Biochemist: The target is an SH3 domain-containing protein from Ideonella sp., possibly just one domain of it, and the binder is a nanobody.

Target sequence: MRKPLTASVLFWVIATLQPAHAAEPDTLTAYEAQLRAGPSADYPAVSLVPAGAKIAVQGCLGDFTWCDIVAEAGRGWLEADNITRSRDGAVVTVRRFGASMGIGTVEFDLLSYWEQHYSDQPWYEERARWARLPWVNRQHWPQFPGQPPIHPQPPPPPPPPKQPAQPLMPKPPRP

Starting nanobody: QVQLQESGGGLVQAGGSLRLSCAASGNTSRILRMGWYRQAPGKEREFVAAITSSGRTNYADSVKGRFTISRDNAKNTVYLQMNSLKPEDTAVYYCASNFKEYWGQGTQVTVSS

Where is the site?

Structural biologist: The nanobody sits against strands and loops at target residues K54 to Q58 and V70 to G74. In CDR1, R30 hydrogen-bonds to target Q58 and the V57 backbone. CDR2 gathers around target E72, and CDR3 rests on target V70. Numbering is sequential along each chain, without an antibody scheme. Every structure and binding effect we discuss is computed, not measured.

Biochemist: Each step mutates the reference, meaning the best nanobody so far. What does S54P do in CDR2?

Structural biologist: The serine hydrogen-bonds to target E72 through both backbone and side chain. With proline, predicted affinity is lower, and the complex has no reliable arrangement. Proline lacks a backbone NH and a hydroxyl, so it probably cannot hold the carboxylate.

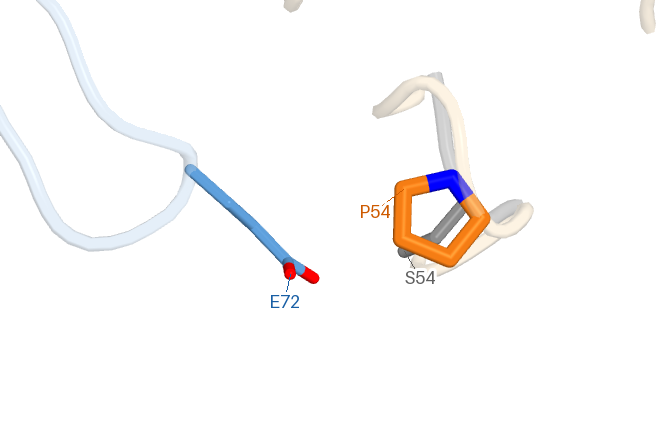
S54P beside target E72, with the old side chain gray, the new one orange and target residues blue. Throughout, dashed lines are the polar contacts of just the one model drawn; the text goes by what most predictions agree on, which may be fewer bonds.

Biochemist: And N98D, in CDR3?

Structural biologist: N98 lies against target V70. The mutant is predicted to bind worse, and its placement is uncertain. Aspartate is similar in size, but its charge may be costly beside a hydrophobic valine.

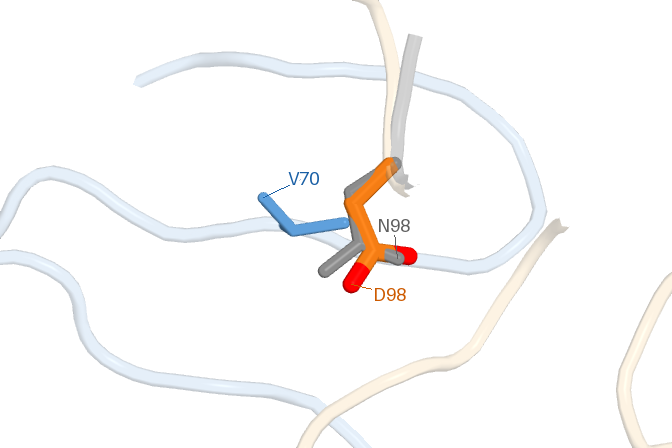
N98D near target V70, overlaid on the earlier design's pose.

Biochemist: Next door, F99 rests on target V70 and G74. What about F99Y?

Structural biologist: Predicted affinity is about the same, so phenylalanine stays. The nanobody shifts, and tyrosine adds contact with target R75 and L168, plus hydrogen bonds to the E72 and G74 backbone. Those may only repay the cost of taking its hydroxyl out of water.

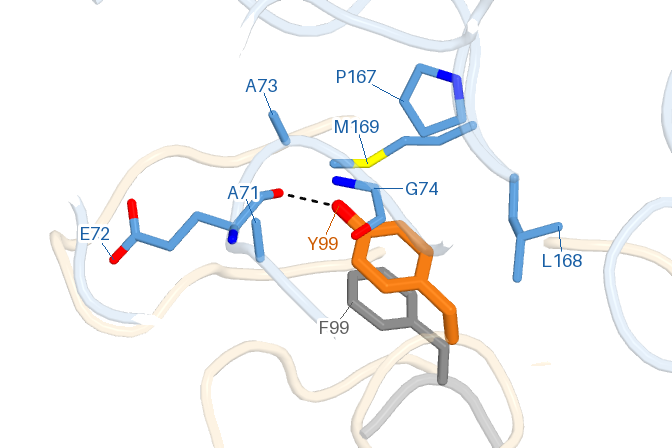
F99Y with target A71 to G74 and P167 to M169.

Biochemist: Does F99K change things?

Structural biologist: It replaces the ring on target V70 and G74 with a flexible, charged chain, and is expected to reduce affinity. No trustworthy pose emerges, perhaps because lysine covers that patch poorly.

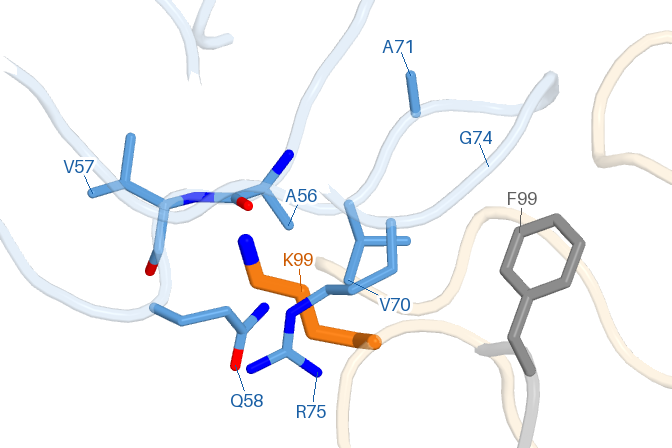
F99K overlaid on the earlier design's pose, with target residues including V70, G74 and R75.

Biochemist: How does S54H fare, given the serine's bonds to target E72?

Structural biologist: The modelled interface deteriorates, leaving the binding mode unresolved. Histidine can donate a hydrogen bond, but its ring may not fit the serine's geometry.

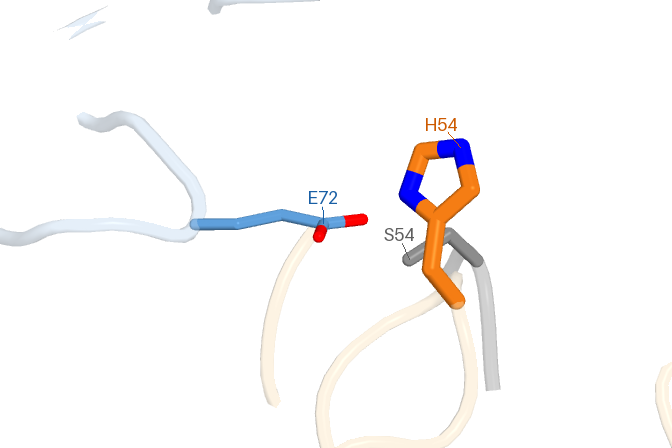
S54H next to target E72.

Biochemist: What happens with L32D in CDR1?

Structural biologist: The leucine nestles among target K54, I55, V70 and A71. Aspartate is predicted to bind worse, with no dependable placement. Despite the nearby lysine, this patch is largely nonpolar and probably disfavors a buried carboxylate.

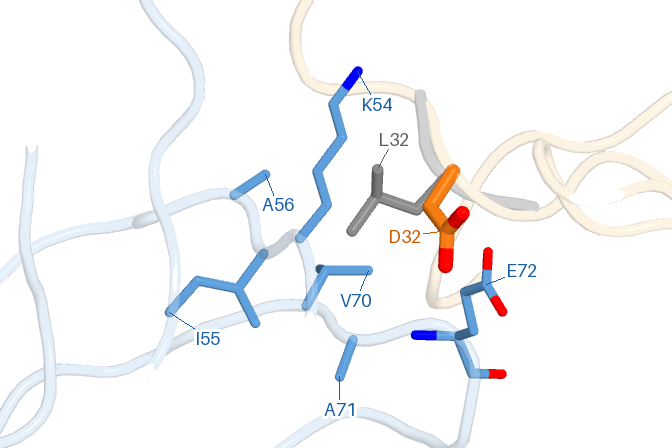
L32D overlaid on the earlier design's pose, near target K54 to A56 and V70 to E72.

Biochemist: F99S puts a small polar group where the ring meets target V70 and G74. The result?

Structural biologist: Predicted affinity is lower, and the pose is uncertain. Together with lysine and tyrosine, this suggests that the position needs an aromatic surface.

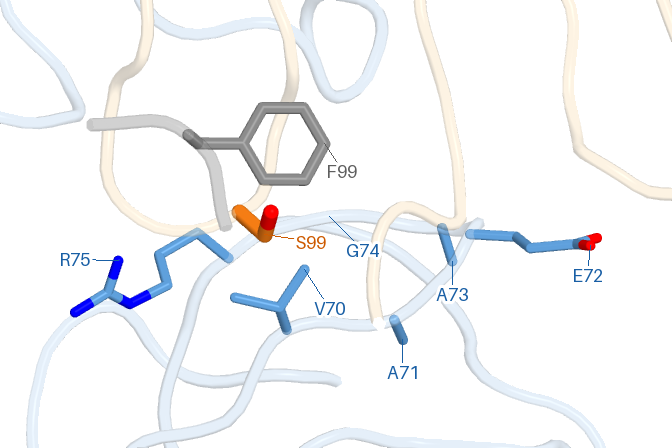
F99S with target V70 to R75.

Biochemist: And S54T, which keeps a hydroxyl at the position bonded to target E72?

Structural biologist: It is expected to reduce affinity, and no clear pose results. The extra methyl may crowd the contact or turn the hydroxyl away.

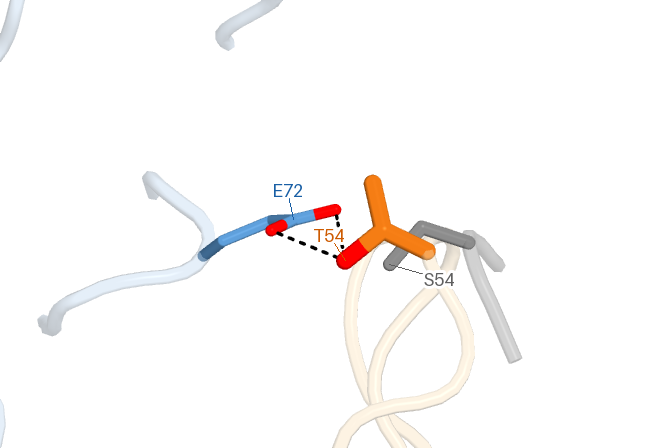
S54T beside target E72.

Biochemist: S54K trades that serine's bonds to target E72 for an opposite charge. What follows?

Structural biologist: The nanobody is predicted to bind worse and cannot be placed reliably. Charge attraction apparently does not replace short, well-aligned hydrogen bonds.

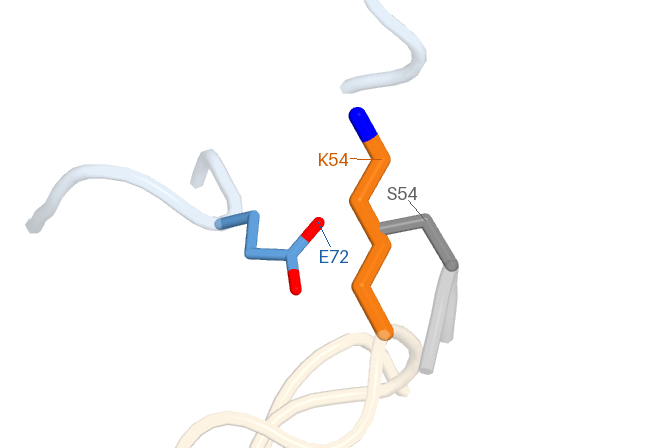
S54K near target E72.

Biochemist: What does E101D do in CDR3?

Structural biologist: The glutamate only grazes target Q58, V70 and R75. With aspartate the modelled interface improves, and this becomes the reference. D101 forms a salt bridge with target R75, and its backbone hydrogen-bonds to Q116. The nanobody's K100 also gains a salt bridge with target D120. The shorter side chain probably positions the same charge better, letting CDR3 settle against the target's helix.

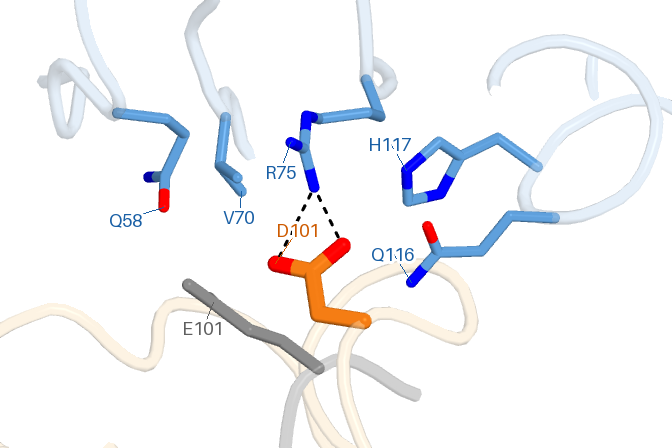
E101D with target Q58, V70, R75, Q116 and H117.

Biochemist: On that background, what about T52K in CDR2?

Structural biologist: T52 leans against target E72. Predicted affinity is lower with lysine, and the pose is unresolved. The longer chain may be hard to accommodate in this design, though the contacts don't establish that.

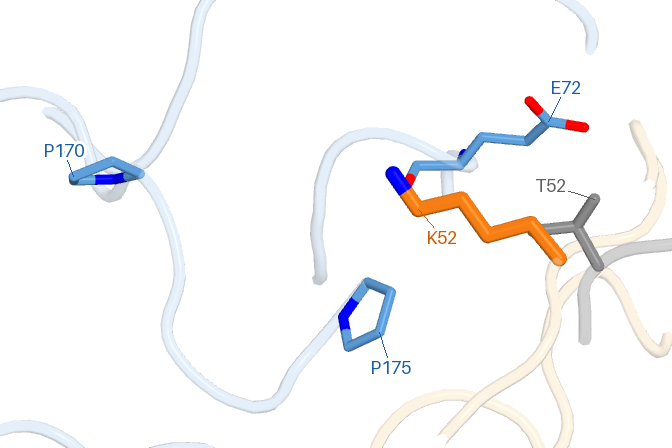
T52K with target E72, P170 and P175.

Biochemist: How does F99Y behave with D101 present?

Structural biologist: F99 now touches target V70, G74 and R75, and its backbone hydrogen-bonds to H117. Predicted affinity is essentially unchanged, so the reference stands. Tyrosine bonds to the target's E72 backbone but gives up V70, and the nanobody's K100 loses its bridge to D120. Gains and losses may cancel.

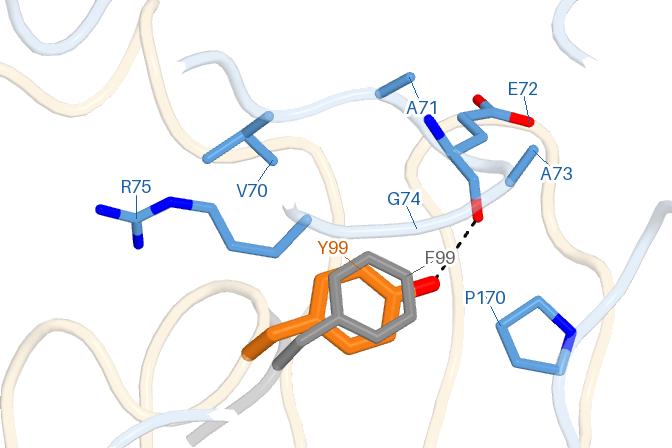
F99Y with target V70 to R75 and P170.

Biochemist: And L32F, where leucine meets target K54, I55, V70 and A71?

Structural biologist: It is expected to enhance affinity and joins E101D in the reference. Phenylalanine keeps those contacts and reaches target A56 and E72, probably covering the patch more fully. The nanobody's T52 gains a hydrogen bond to E72, although its K100 loses the bridge to D120.

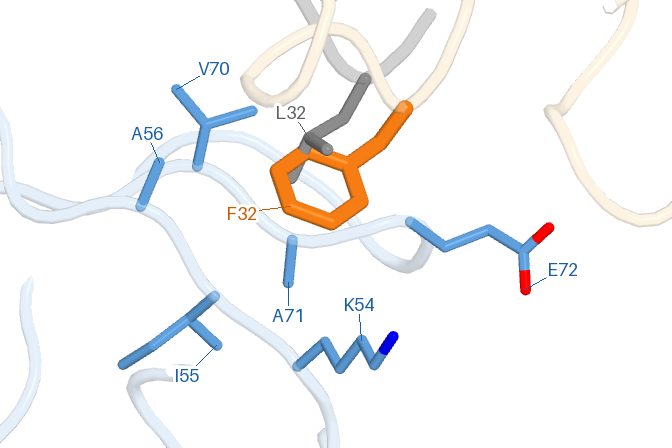
L32F among target K54 to A56 and V70 to E72.

Biochemist: The nanobody's N58, in CDR2, touches target M169. What does N58R give?

Structural biologist: The modelled interface deteriorates. Arginine finds no lasting partner, and the nanobody's S54 loses its backbone bond to target E72. That indirect loss may be the real cost.

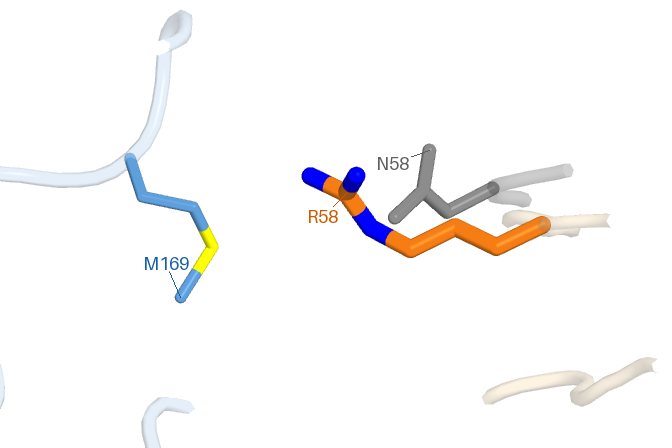
N58R near target M169.

Biochemist: What about K100V in CDR3?

Structural biologist: K100 lies against target H117 and hydrogen-bonds to S119, while its backbone bonds to Q116. Predicted affinity is far lower with valine, and no credible pose remains. A short, branched, nonpolar side chain cannot bond to S119 and may distort the loop.

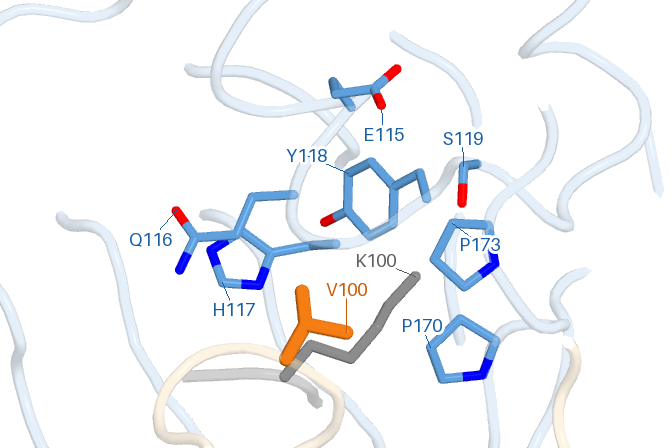
K100V overlaid on the earlier design's pose, with target residues including Q116, H117 and S119.

Biochemist: T52 now both touches and hydrogen-bonds to target E72. How does T52K fare here?

Structural biologist: The mutant is predicted to bind better and becomes the reference. The pose shifts, and lysine lies along target E72, bonding to its backbone rather than forming a salt bridge. The earlier background differed only in having L32, so F32 may permit an arrangement that suits lysine.

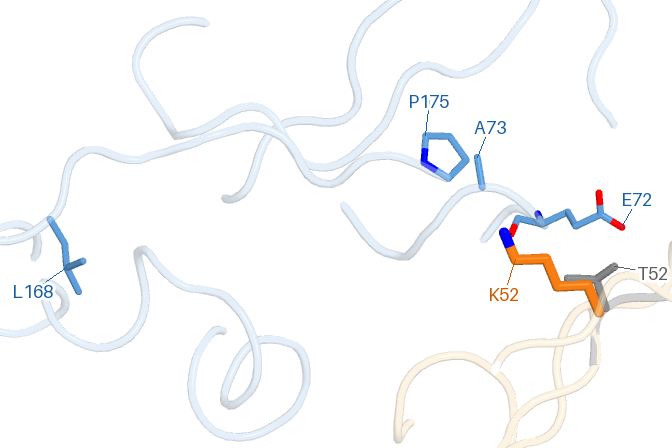
T52K with target E72, A73, L168 and P175.

Biochemist: And S54R, with the serine's backbone and side chain still bonded to target E72?

Structural biologist: It is expected to reduce affinity sharply, and the binding mode becomes uncertain. As with the other replacements, the likely problem is losing serine's compact fit against the carboxylate.

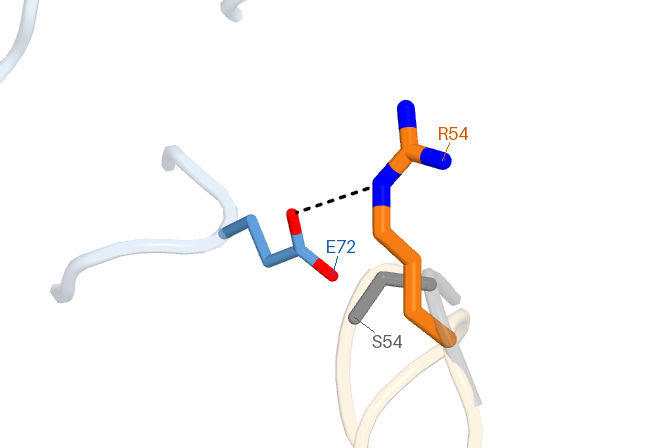
S54R beside target E72.

Biochemist: S29, in CDR1, only brushes target K54. What does S29L do?

Structural biologist: Predicted affinity hardly moves, and serine stays. Leucine makes no persistent contact, so this position probably lies outside the working interface.

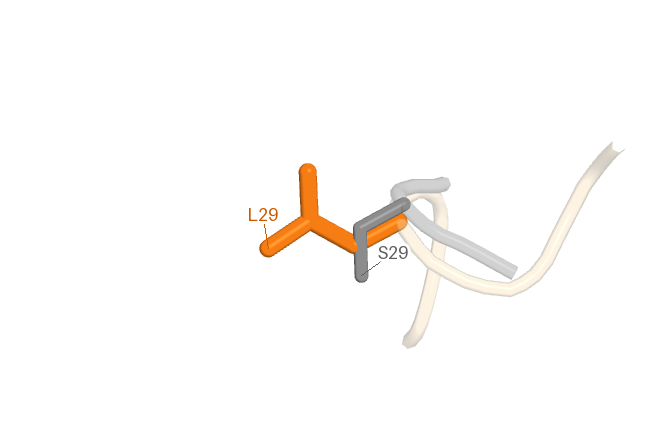
S29L, with no target residue close enough to be drawn.

Biochemist: Which design comes out best overall?

Structural biologist: L32F+T52K+E101D. Its predicted affinity is far higher than the starting nanobody's, though confidence in the modelled interface is only moderate.

Final nanobody: QVQLQESGGGLVQAGGSLRLSCAASGNTSRIFRMGWYRQAPGKEREFVAAIKSSGRTNYADSVKGRFTISRDNAKNTVYLQMNSLKPEDTAVYYCASNFKDYWGQGTQVTVSS

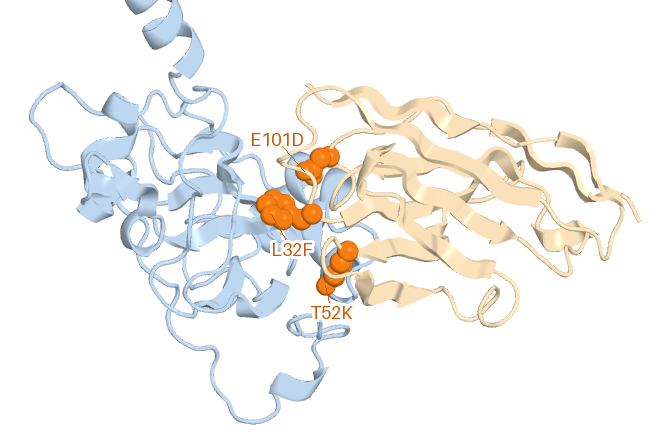
The final complex, with the target pale blue, the nanobody pale orange and side chains that differ from the start as orange spheres.

Biochemist: So what does this target want from a binder?

Structural biologist: The predictions favor aromatic rings around target V70: phenylalanine at nanobody position 32, and phenylalanine or tyrosine at 99, beside a neutral N98. Around target E72 they favor serine at 54, and lysine at 52 when F32 is present. The nanobody's S53 and R30 also make hydrogen bonds, to target E72 and the V57 backbone respectively, but neither is varied. In CDR3, aspartate at 101 pairs with target R75, while lysine at 100 reaches Q116 and S119.

They disfavor an acid at nanobody positions 32 or 98, lysine or serine at 99, arginine at 58 and valine at 100. Every replacement tried for S54 lowers predicted affinity, so avoid assuming that a positive charge near target E72 will help unless it also fits.